# Mutating a minibinder against a bacterial nucleotidyltransferase domain-containing protein

The target was a nucleotidyltransferase domain-containing protein from bacteria.

Target sequence: MDDTYIYSLAEEIKRKFNPEKIILFGSYAYGTPGEDSDIDLLVIMDTDLSVKEQAFLIRRELNSSIPIDILVKTPGEIEERFKLGDFFIKKIIEKGIVL

Starting binder sequence: MSVVEIVERNVREERDEMLEAIAEGRPYVADFILRELHKQFLALADDVTDPADKRVLRRAARRLRRIREAVLAGREDRELLERDLEAVVREARR

This is the structural model for those sequences.
Amino acid sequence: MDDTYIYSLAEEIKRKFNPEKIILFGSYAYGTPGEDSDIDLLVIMDTDLSVKEQAFLIRRELNSSIPIDILVKTPGEIEERFKLGDFFIKKIIEKGIVL
Amino acid sequence: MSVVEIVERNVREERDEMLEAIAEGRPYVADFILRELHKQFLALADDVTDPADKRVLRRAARRLRRIREAVLAGREDRELLERDLEAVVREARR
């Protein structure tokens, strides 16, 4: 998987959902992804749906044959978790690749 | 906070929502939560240096993956999922 495909997924999400930010995390951002590794994307956006329902909608709309995990968090939720020292959120913000 | 306490807190914080999702026939909601927890524990396992801590986190992640498989196969109900999630917490203490 090359970076061109990952950026194209991010552009599709931007066009369809207008998020505040998309951050690549996980093995594609931090390590050496294997052939079967998931692409992990944090999508930061406001939504009238629950963040879990929003993530499901984004994943279904992409209709990708490649394993993609979508995590949705609101900007307020990100700010709150970062201030609380949430190790998972902090790693994504500090080490992830903004797309 | 110890890695055992992190496993306990993170699983229990999401427990009721997962149980309600299964009881309501919405396994995709439980699946999304289980995937996030799985990724959280693997990410932390990569960052900690103590091998015992890595083993606790990786064992919890493997158990969560098995629970996820059961959820997606329709093999979990509210009572079984509650028991499986408590087993994750209990095994982290060992």

All structures here were modeled, and every effect on binding is a prediction rather than a measurement.

## Mutant 1: E17W

With E17W, in helix 1, predicted affinity fell far below that of the parent sequence (the best design so far, here the starting one). Binder E17 had formed a salt bridge with target K52, whereas the mutant could not be placed reliably on the target. Exchanging a negative charge for a bulky neutral ring plausibly removed a useful attraction to the lysine. The mutation was dropped.

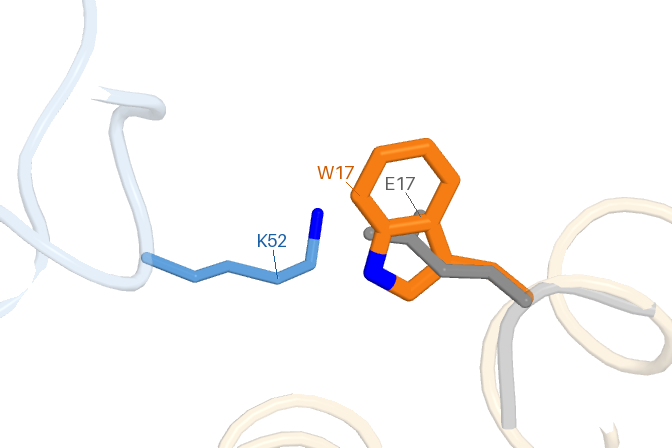
E17W overlaid on the parent's pose near target K52, with the old side chain gray, the new one orange and the target residue blue. Dashes in these pictures mark polar contacts in a single prediction; only those that persist from model to model count as bonds in the text.

## Mutant 2: R35Q

The helix 2 mutation R35Q was predicted to bind far better. Arginine had lain against target D69 and formed a salt bridge with it. Glutamine still rested on D69, but also made a hydrogen bond to the backbone of target I70. Elsewhere, binder V29 met target K52, binder D46 paired with target K91, and binder D47 touched target F87.

The shorter, neutral side chain may have let the helix settle more favorably in this particular sequence, outweighing the lost salt bridge. This mutant became the parent sequence.

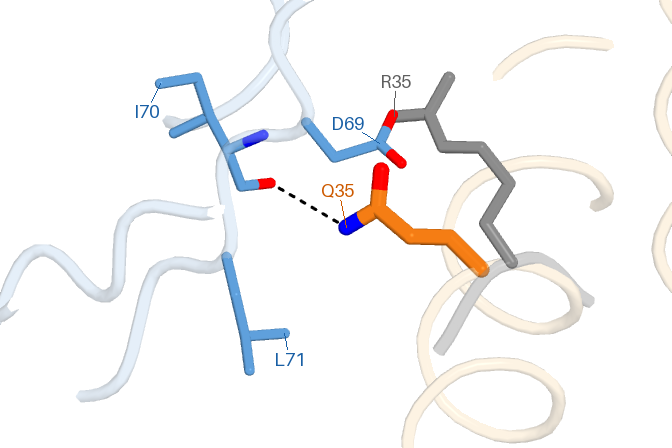
R35Q beside target D69, I70 and L71.

## Mutant 3: R68G

R68G, in helix 3, was far inferior by the score. Binder R68 had made a salt bridge with target D69, and the glycine mutant had no dependable binding geometry. Glycine both removes the side chain and tends to destabilize helices, so the cause could have been the lost contact, a looser fold, or both. R68 was retained.

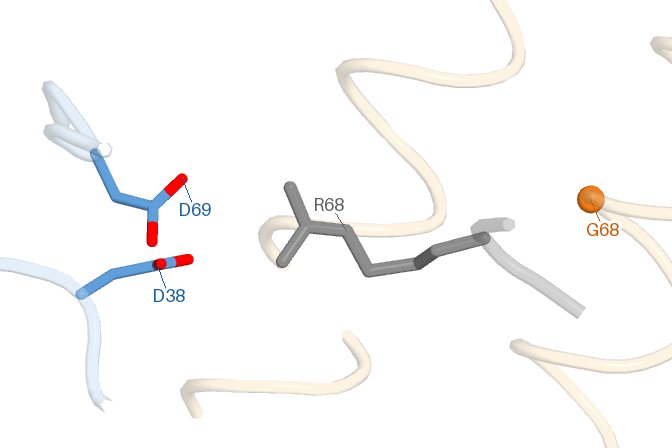
R68G with target D38 and D69.

## Mutant 4: V29I

Predicted affinity rose with V29I, near the start of helix 2. Valine had rested against target K52, while isoleucine only grazed it, so the contacts did not explain the gain. Isoleucine generally suits a helix somewhat better than valine, which may have contributed. The mutation joined R35Q in the parent sequence.

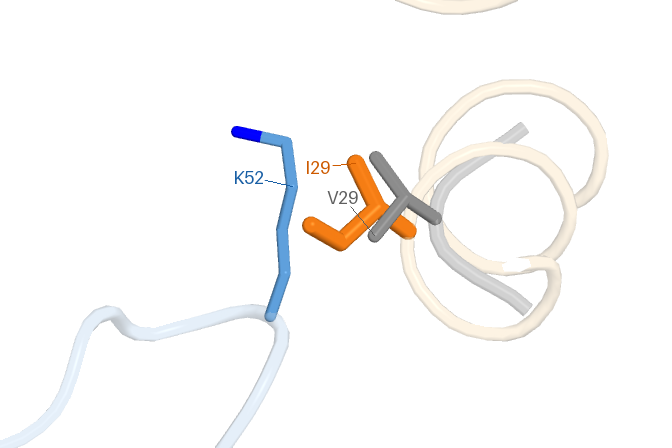
V29I next to target K52.

## Mutant 5: D31E, F32V and A43S

Combining D31E, F32V and A43S, all in helix 2, gave what was expected to be a stronger binder. Binder D31 had scarcely reached target R59, but glutamate, one methylene longer, formed a salt bridge with it. Binder F32 had covered target V51, K52, A55 and L71, whereas the smaller valine sat against target K52 and F56. Binder S43 leaned on target F88, where alanine had only skimmed target F87, F88 and K91.

Other contacts shifted too. Binder E14 gained a salt bridge with target K52, and binder I29 replaced Y28 against target E53. Binder Q35 left target L71 and moved its hydrogen bond from the I70 backbone to D69. Better charge pairing was a plausible source of the gain, but no single mutation could be credited. All three entered the parent sequence.

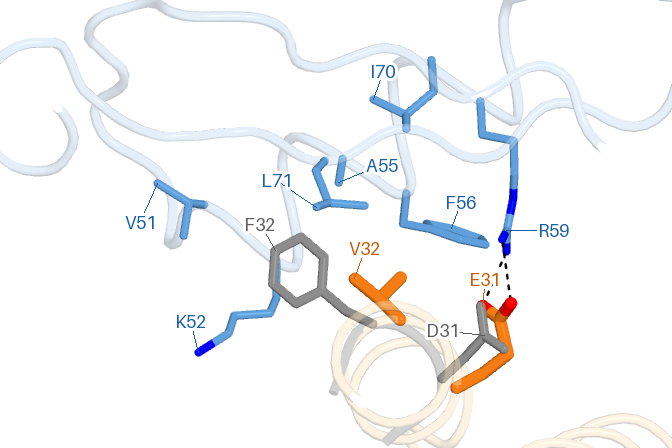
F32V and D31E among target V51, K52, A55, F56, R59, I70 and L71.

## Mutant 6: I29Y, I33V and D47E

The mutant carrying I29Y, I33V and D47E in helix 2 was predicted to bind worse. Binder Y29 kept isoleucine's contact with target K52 but not with E53, and binder V33 touched K52 as I33 had. Binder E47 preserved the salt bridge to target K91, although its close packing moved from K91 to target F87.

Binder E14 and E17 both lost their salt bridges to target K52, which paired with binder E36 instead. The hydrogen bond from binder Q35 returned from target D69 to the I70 backbone. Losing the helix 1 salt bridges may have mattered, though the three mutations could not be separated. None was kept.

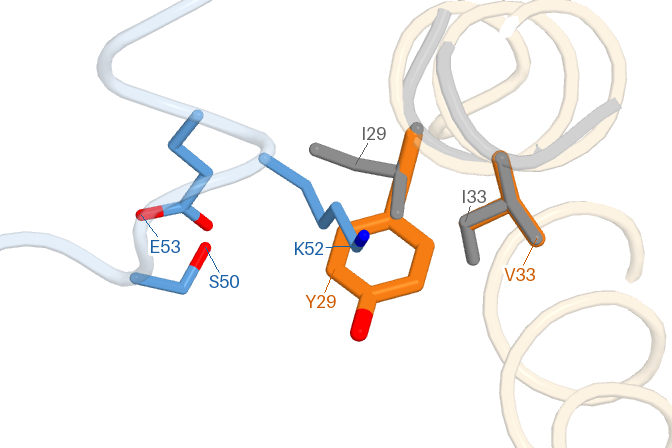
I29Y and I33V near target S50, K52 and E53.

## Mutant 7: I6V, Y28F and Q35R

I6V in helix 1, together with Y28F and Q35R in helix 2, left predicted affinity about the same. Binder V6 made fuller contact with target F87 than isoleucine had. Binder F28 lay on target F56 just as tyrosine had, suggesting that this contact did not need the hydroxyl.

At binder position 35, hydrogen bonds to target D38 and D69 became salt bridges, but the arginine also pressed against the positive target R59. Binder R68, which by now sat near R59 in the parent, was no longer close to it. Attraction and repulsion may have balanced, and the parent sequence stayed in place.

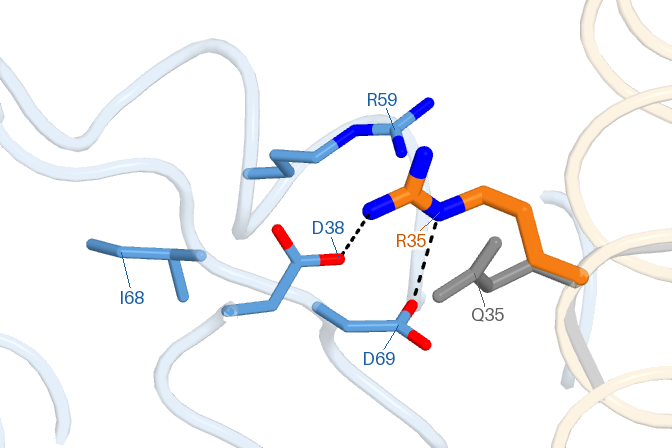
Q35R in the triple mutant, with target D38, R59, I68 and D69.

## Mutant 8: Q35R

On its own, Q35R was about level with the parent sequence by the score and was not adopted. Arginine again replaced the hydrogen bonds to target D38 and D69 with salt bridges, and here it also hydrogen-bonded to the backbone of target I68. It lay against target R59, while binder R68 again ceased to be near that charge.

This reversed the mutation that had earlier brought a large predicted gain, yet it did not undo the gain. The surroundings had changed, and binder E31, now paired with target R59, may have softened the repulsion. The value of a residue can depend on its neighbors.

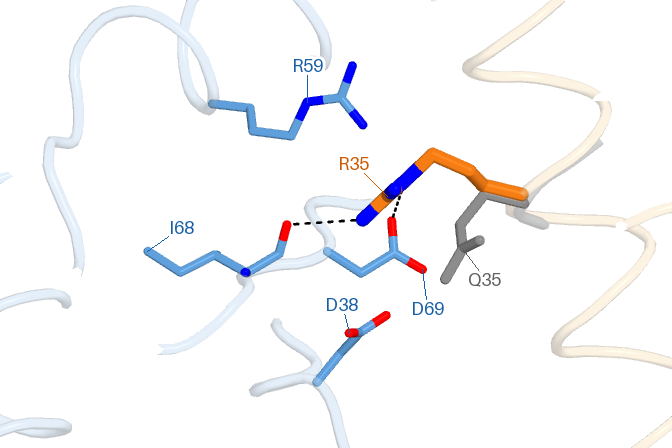
Q35R alone, with target D38, R59, I68 and D69.

## Mutant 9: E17K

Reversing a helix 1 charge with E17K lowered predicted affinity. Glutamate's salt bridge to target K52 disappeared, and lysine found no lasting partner on the target. Binder E14 also lost its bridge to K52, while binder E36 gained one. A positive residue probably made this face of helix 1 less attractive to the target lysine. The parent kept E17.

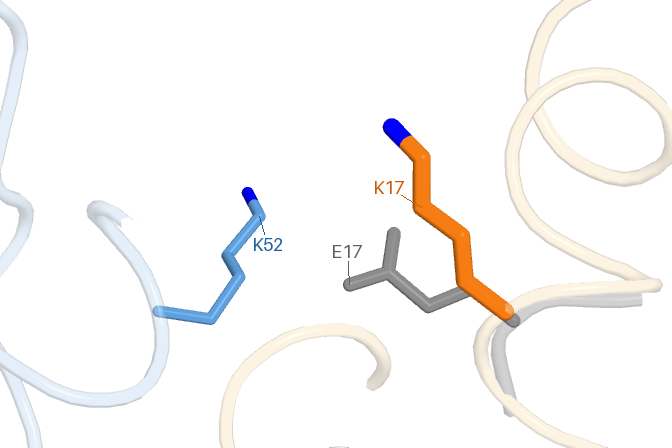
E17K beside target K52.

## Mutant 10: E17W

Made this time in the updated parent sequence, E17W was expected to be a weaker binder. Tryptophan lay against target S50 and K52 in place of the salt bridge, and binder E36 again paired with K52. Contact with a large ring apparently could not substitute for a complementary charge, in line with the other replacements of E17. The mutant was set aside.

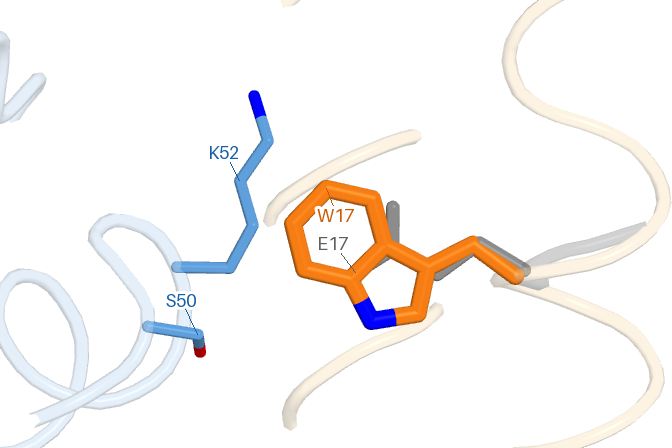
E17W with target S50 and K52.

## Mutant 11: I6W, K39V and L44W

I6W in helix 1, with K39V and L44W in helix 2, proved inferior by the score. Binder K39 had formed salt bridges with an acidic cluster of target D38, D40 and D69. Valine touched target F25, D69 and F88 but offered no charge. Binder W6 lost isoleucine's slight contact with target F87, and binder W44 only brushed target F87 and F88, where leucine had sat firmly on F87. Target K52 also exchanged binder E17 for E36 as a partner.

Removing the lysine from the acidic cluster was a likely cost, although it was never tested alone. The larger side chains did not bring closer packing, and all three mutations were discarded.

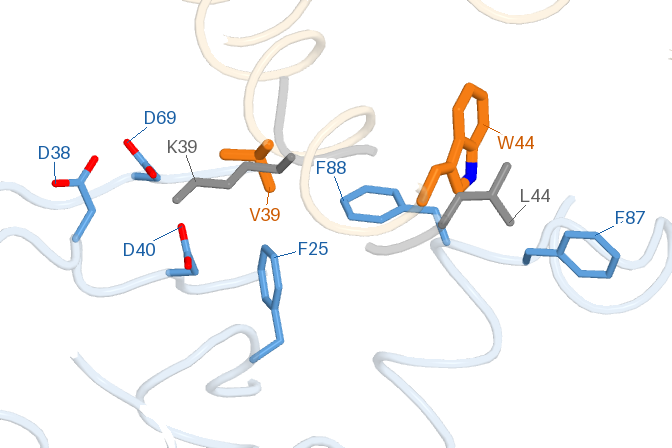
K39V and L44W among target F25, D38, D40, D69, F87 and F88.

## Mutant 12: E36D

Predicted affinity fell when E36D shortened an acidic side chain in the middle of helix 2. Glutamate had lain along target L71 and formed a salt bridge with target K73. Aspartate lost that bridge and made only glancing contact with target I70 and L71. Because the charge was unchanged, insufficient reach was the likely problem, perhaps along with aspartate's lower helix propensity. E36 stayed.

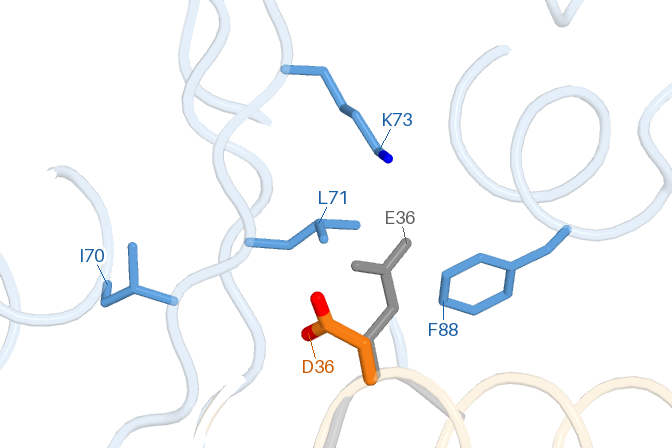
E36D near target I70, L71, K73 and F88.

## Mutant 13: L44V

L44V, toward the end of helix 2, was predicted to bind worse. Leucine had rested on the ring of target F87, whereas valine made no persistent contact with the target. Valine is hydrophobic too, but it was probably too short to span the gap. The parent sequence was unchanged.

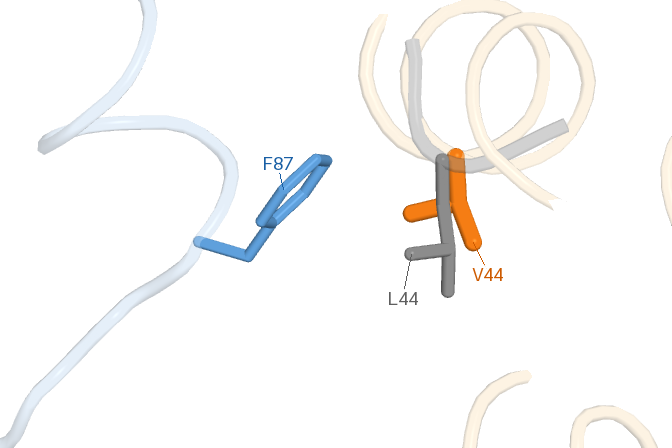
L44V opposite target F87.

## Mutant 14: D47Q

Neutralizing the end of helix 2 with D47Q made little difference to predicted affinity. Aspartate had sat against target K91 in a salt bridge, while glutamine only lightly touched target F87 and K91. That bridge apparently contributed little, as can happen when water competes well for both charges. The mutation was not carried forward.

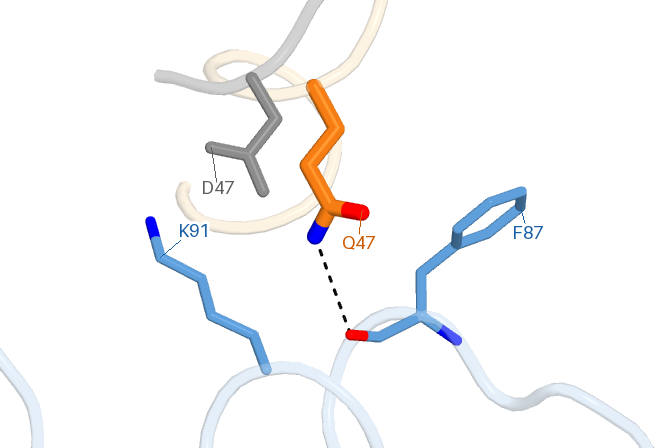
D47Q with target F87 and K91.

## Mutant 15: Q35K, E36Q and Q40R

With Q35K, E36Q and Q40R in helix 2, the mutant was predicted to bind about as well as the parent sequence. Binder K35 traded glutamine's hydrogen bonds for a salt bridge to target D38, staying on target D69 but approaching the positive target R59. Binder Q36 kept the contact with target L71 and lost the bridge to K73. Binder R40 remained on target F88 and gained a bridge to target D86, close to the like-charged target R81. Binder K39 lost its bridge to target D69 and its contact with F88.

Gains may have offset losses. Glutamine's length, similar to glutamate's, might also explain why it was tolerated at position 36 in this combination. None of the mutations was retained.

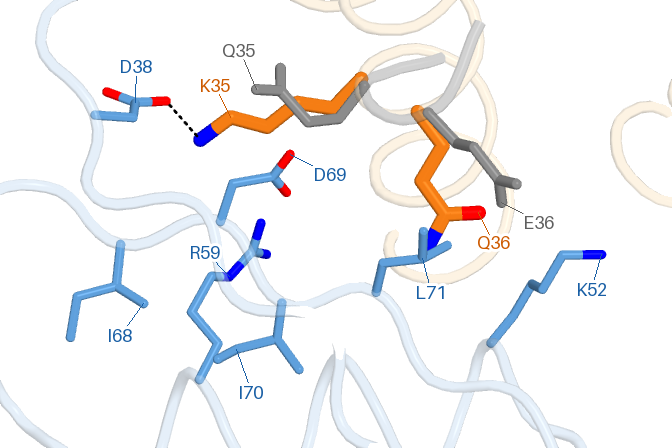
Q35K and E36Q among target D38, K52, R59, I68, D69, I70 and L71.

## Mutant 16: I29P, V32I and R68E

I29P and V32I in helix 2, plus R68E in helix 3, were together expected to give a weaker binder. Binder I29 had contacted target K52 and E53, but proline hardly reached K52. Binder I32 kept valine's contact with target K52 and exchanged target F56 for A55. Binder E68 removed the like-charge approach to target R59 without gaining a stable partner, and binder Q35 lost its hydrogen bond to target D69.

Proline may have disturbed the start of helix 2, but its effect was not isolated from the others. The mutant was dropped.

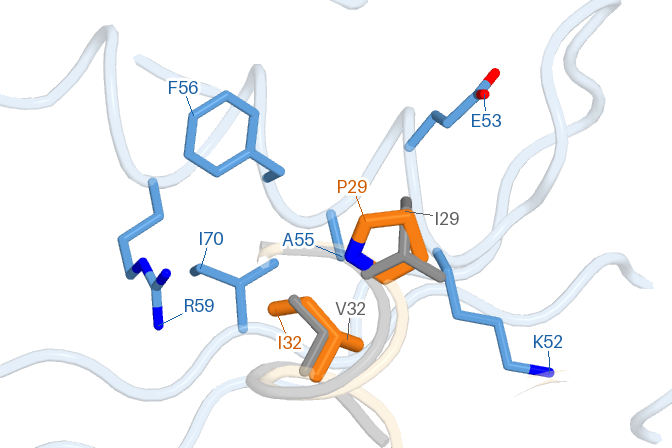
V32I and I29P near target K52, E53, A55, F56, R59 and I70.

## Mutant 17: E36R

E36R, in helix 2, caused a large fall in predicted affinity. Arginine still lay on target L71, but the salt bridge to target K73 was gone. Binder Q35 lost its hydrogen bond to target D69. Binder K39 lost its bridge to D69 and its contact with target F88, while settling against target D38.

A long, positive side chain near target K73 was probably repelled and may have unsettled neighboring contacts. Since neutral glutamine had been tolerated in combination, reversing this charge seemed more costly than removing it. The parent kept E36.

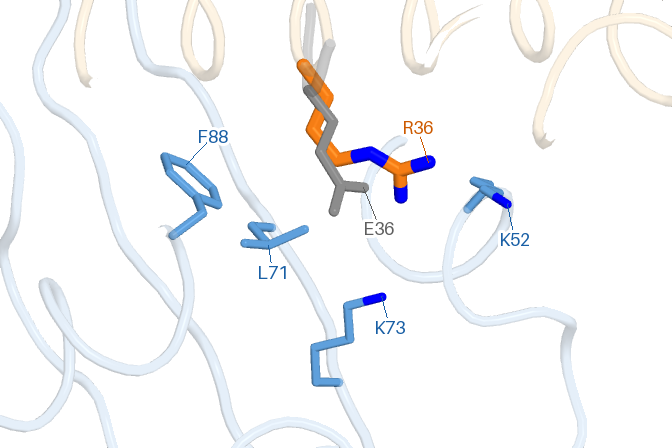
E36R with target K52, L71, K73 and F88.

## Mutant 18: L44I

The helix 2 mutant L44I was inferior by the score and was not kept. Like valine, isoleucine lost leucine's contact with target F87 and formed no consistent replacement. Isoleucine and leucine are the same size, so shape was the likelier issue. Valine and isoleucine both branch next to the backbone, whereas leucine branches one carbon farther out, which may have placed its methyl groups against the ring.

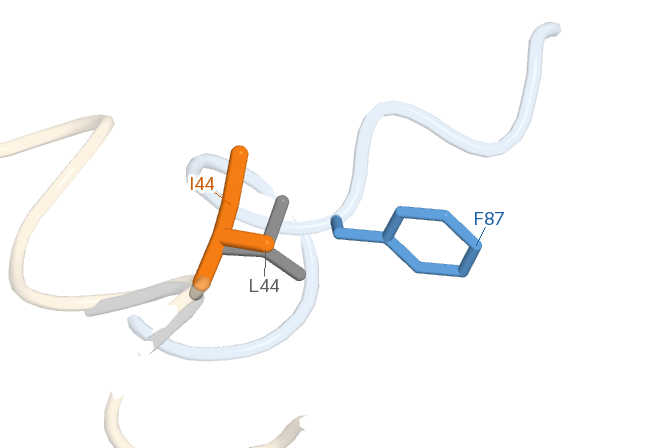
L44I opposite target F87.

## The resulting design and the target's preferences

The best design was mutant 5, which carried V29I, D31E, F32V, R35Q and A43S. It was predicted to bind far better than the starting design, and its interface was modeled with confidence.

Final binder sequence: MSVVEIVERNVREERDEMLEAIAEGRPYIAEVILQELHKQFLSLADDVTDPADKRVLRRAARRLRRIREAVLAGREDRELLERDLEAVVREARR

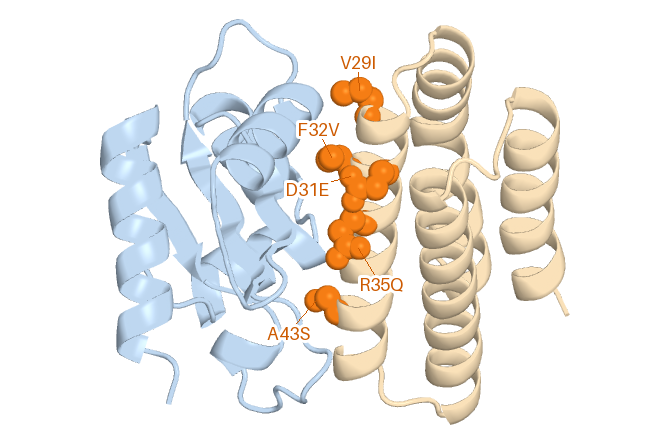
The whole final complex, with the target pale blue, the binder pale orange and side chains that differ from the start shown as orange spheres.

Helix 2 carried most of the interface, and the predictions favored matching its charges, and those around it, to the target's. Binder E14 and E17 paired with target K52, binder R26 with target E53, and binder E31 with target R59. Binder E36 reached across target L71 to K73, and binder K39 met target D38, D40 and D69. Single mutations supported an acid at position 17 and the full length of glutamate at 36. The evidence for E31 and K39 came from combined mutations, and E14 and R26 were never varied.

For packing, the predictions favored leucine at binder position 44 against target F87, and isoleucine over valine at 29. The best design also placed an aromatic ring at 28 on target F56, aliphatic side chains at 32 and 33 beside target K52, and Q40 and S43 against target F88. Binder position 35 initially favored glutamine but later accepted arginine, and position 47 tolerated a neutral amide.

The changes predicted to be worth avoiding in the binder were lysine or tryptophan at 17, a shorter or positive side chain at 36, branching next to the backbone at 44, and glycine at 68.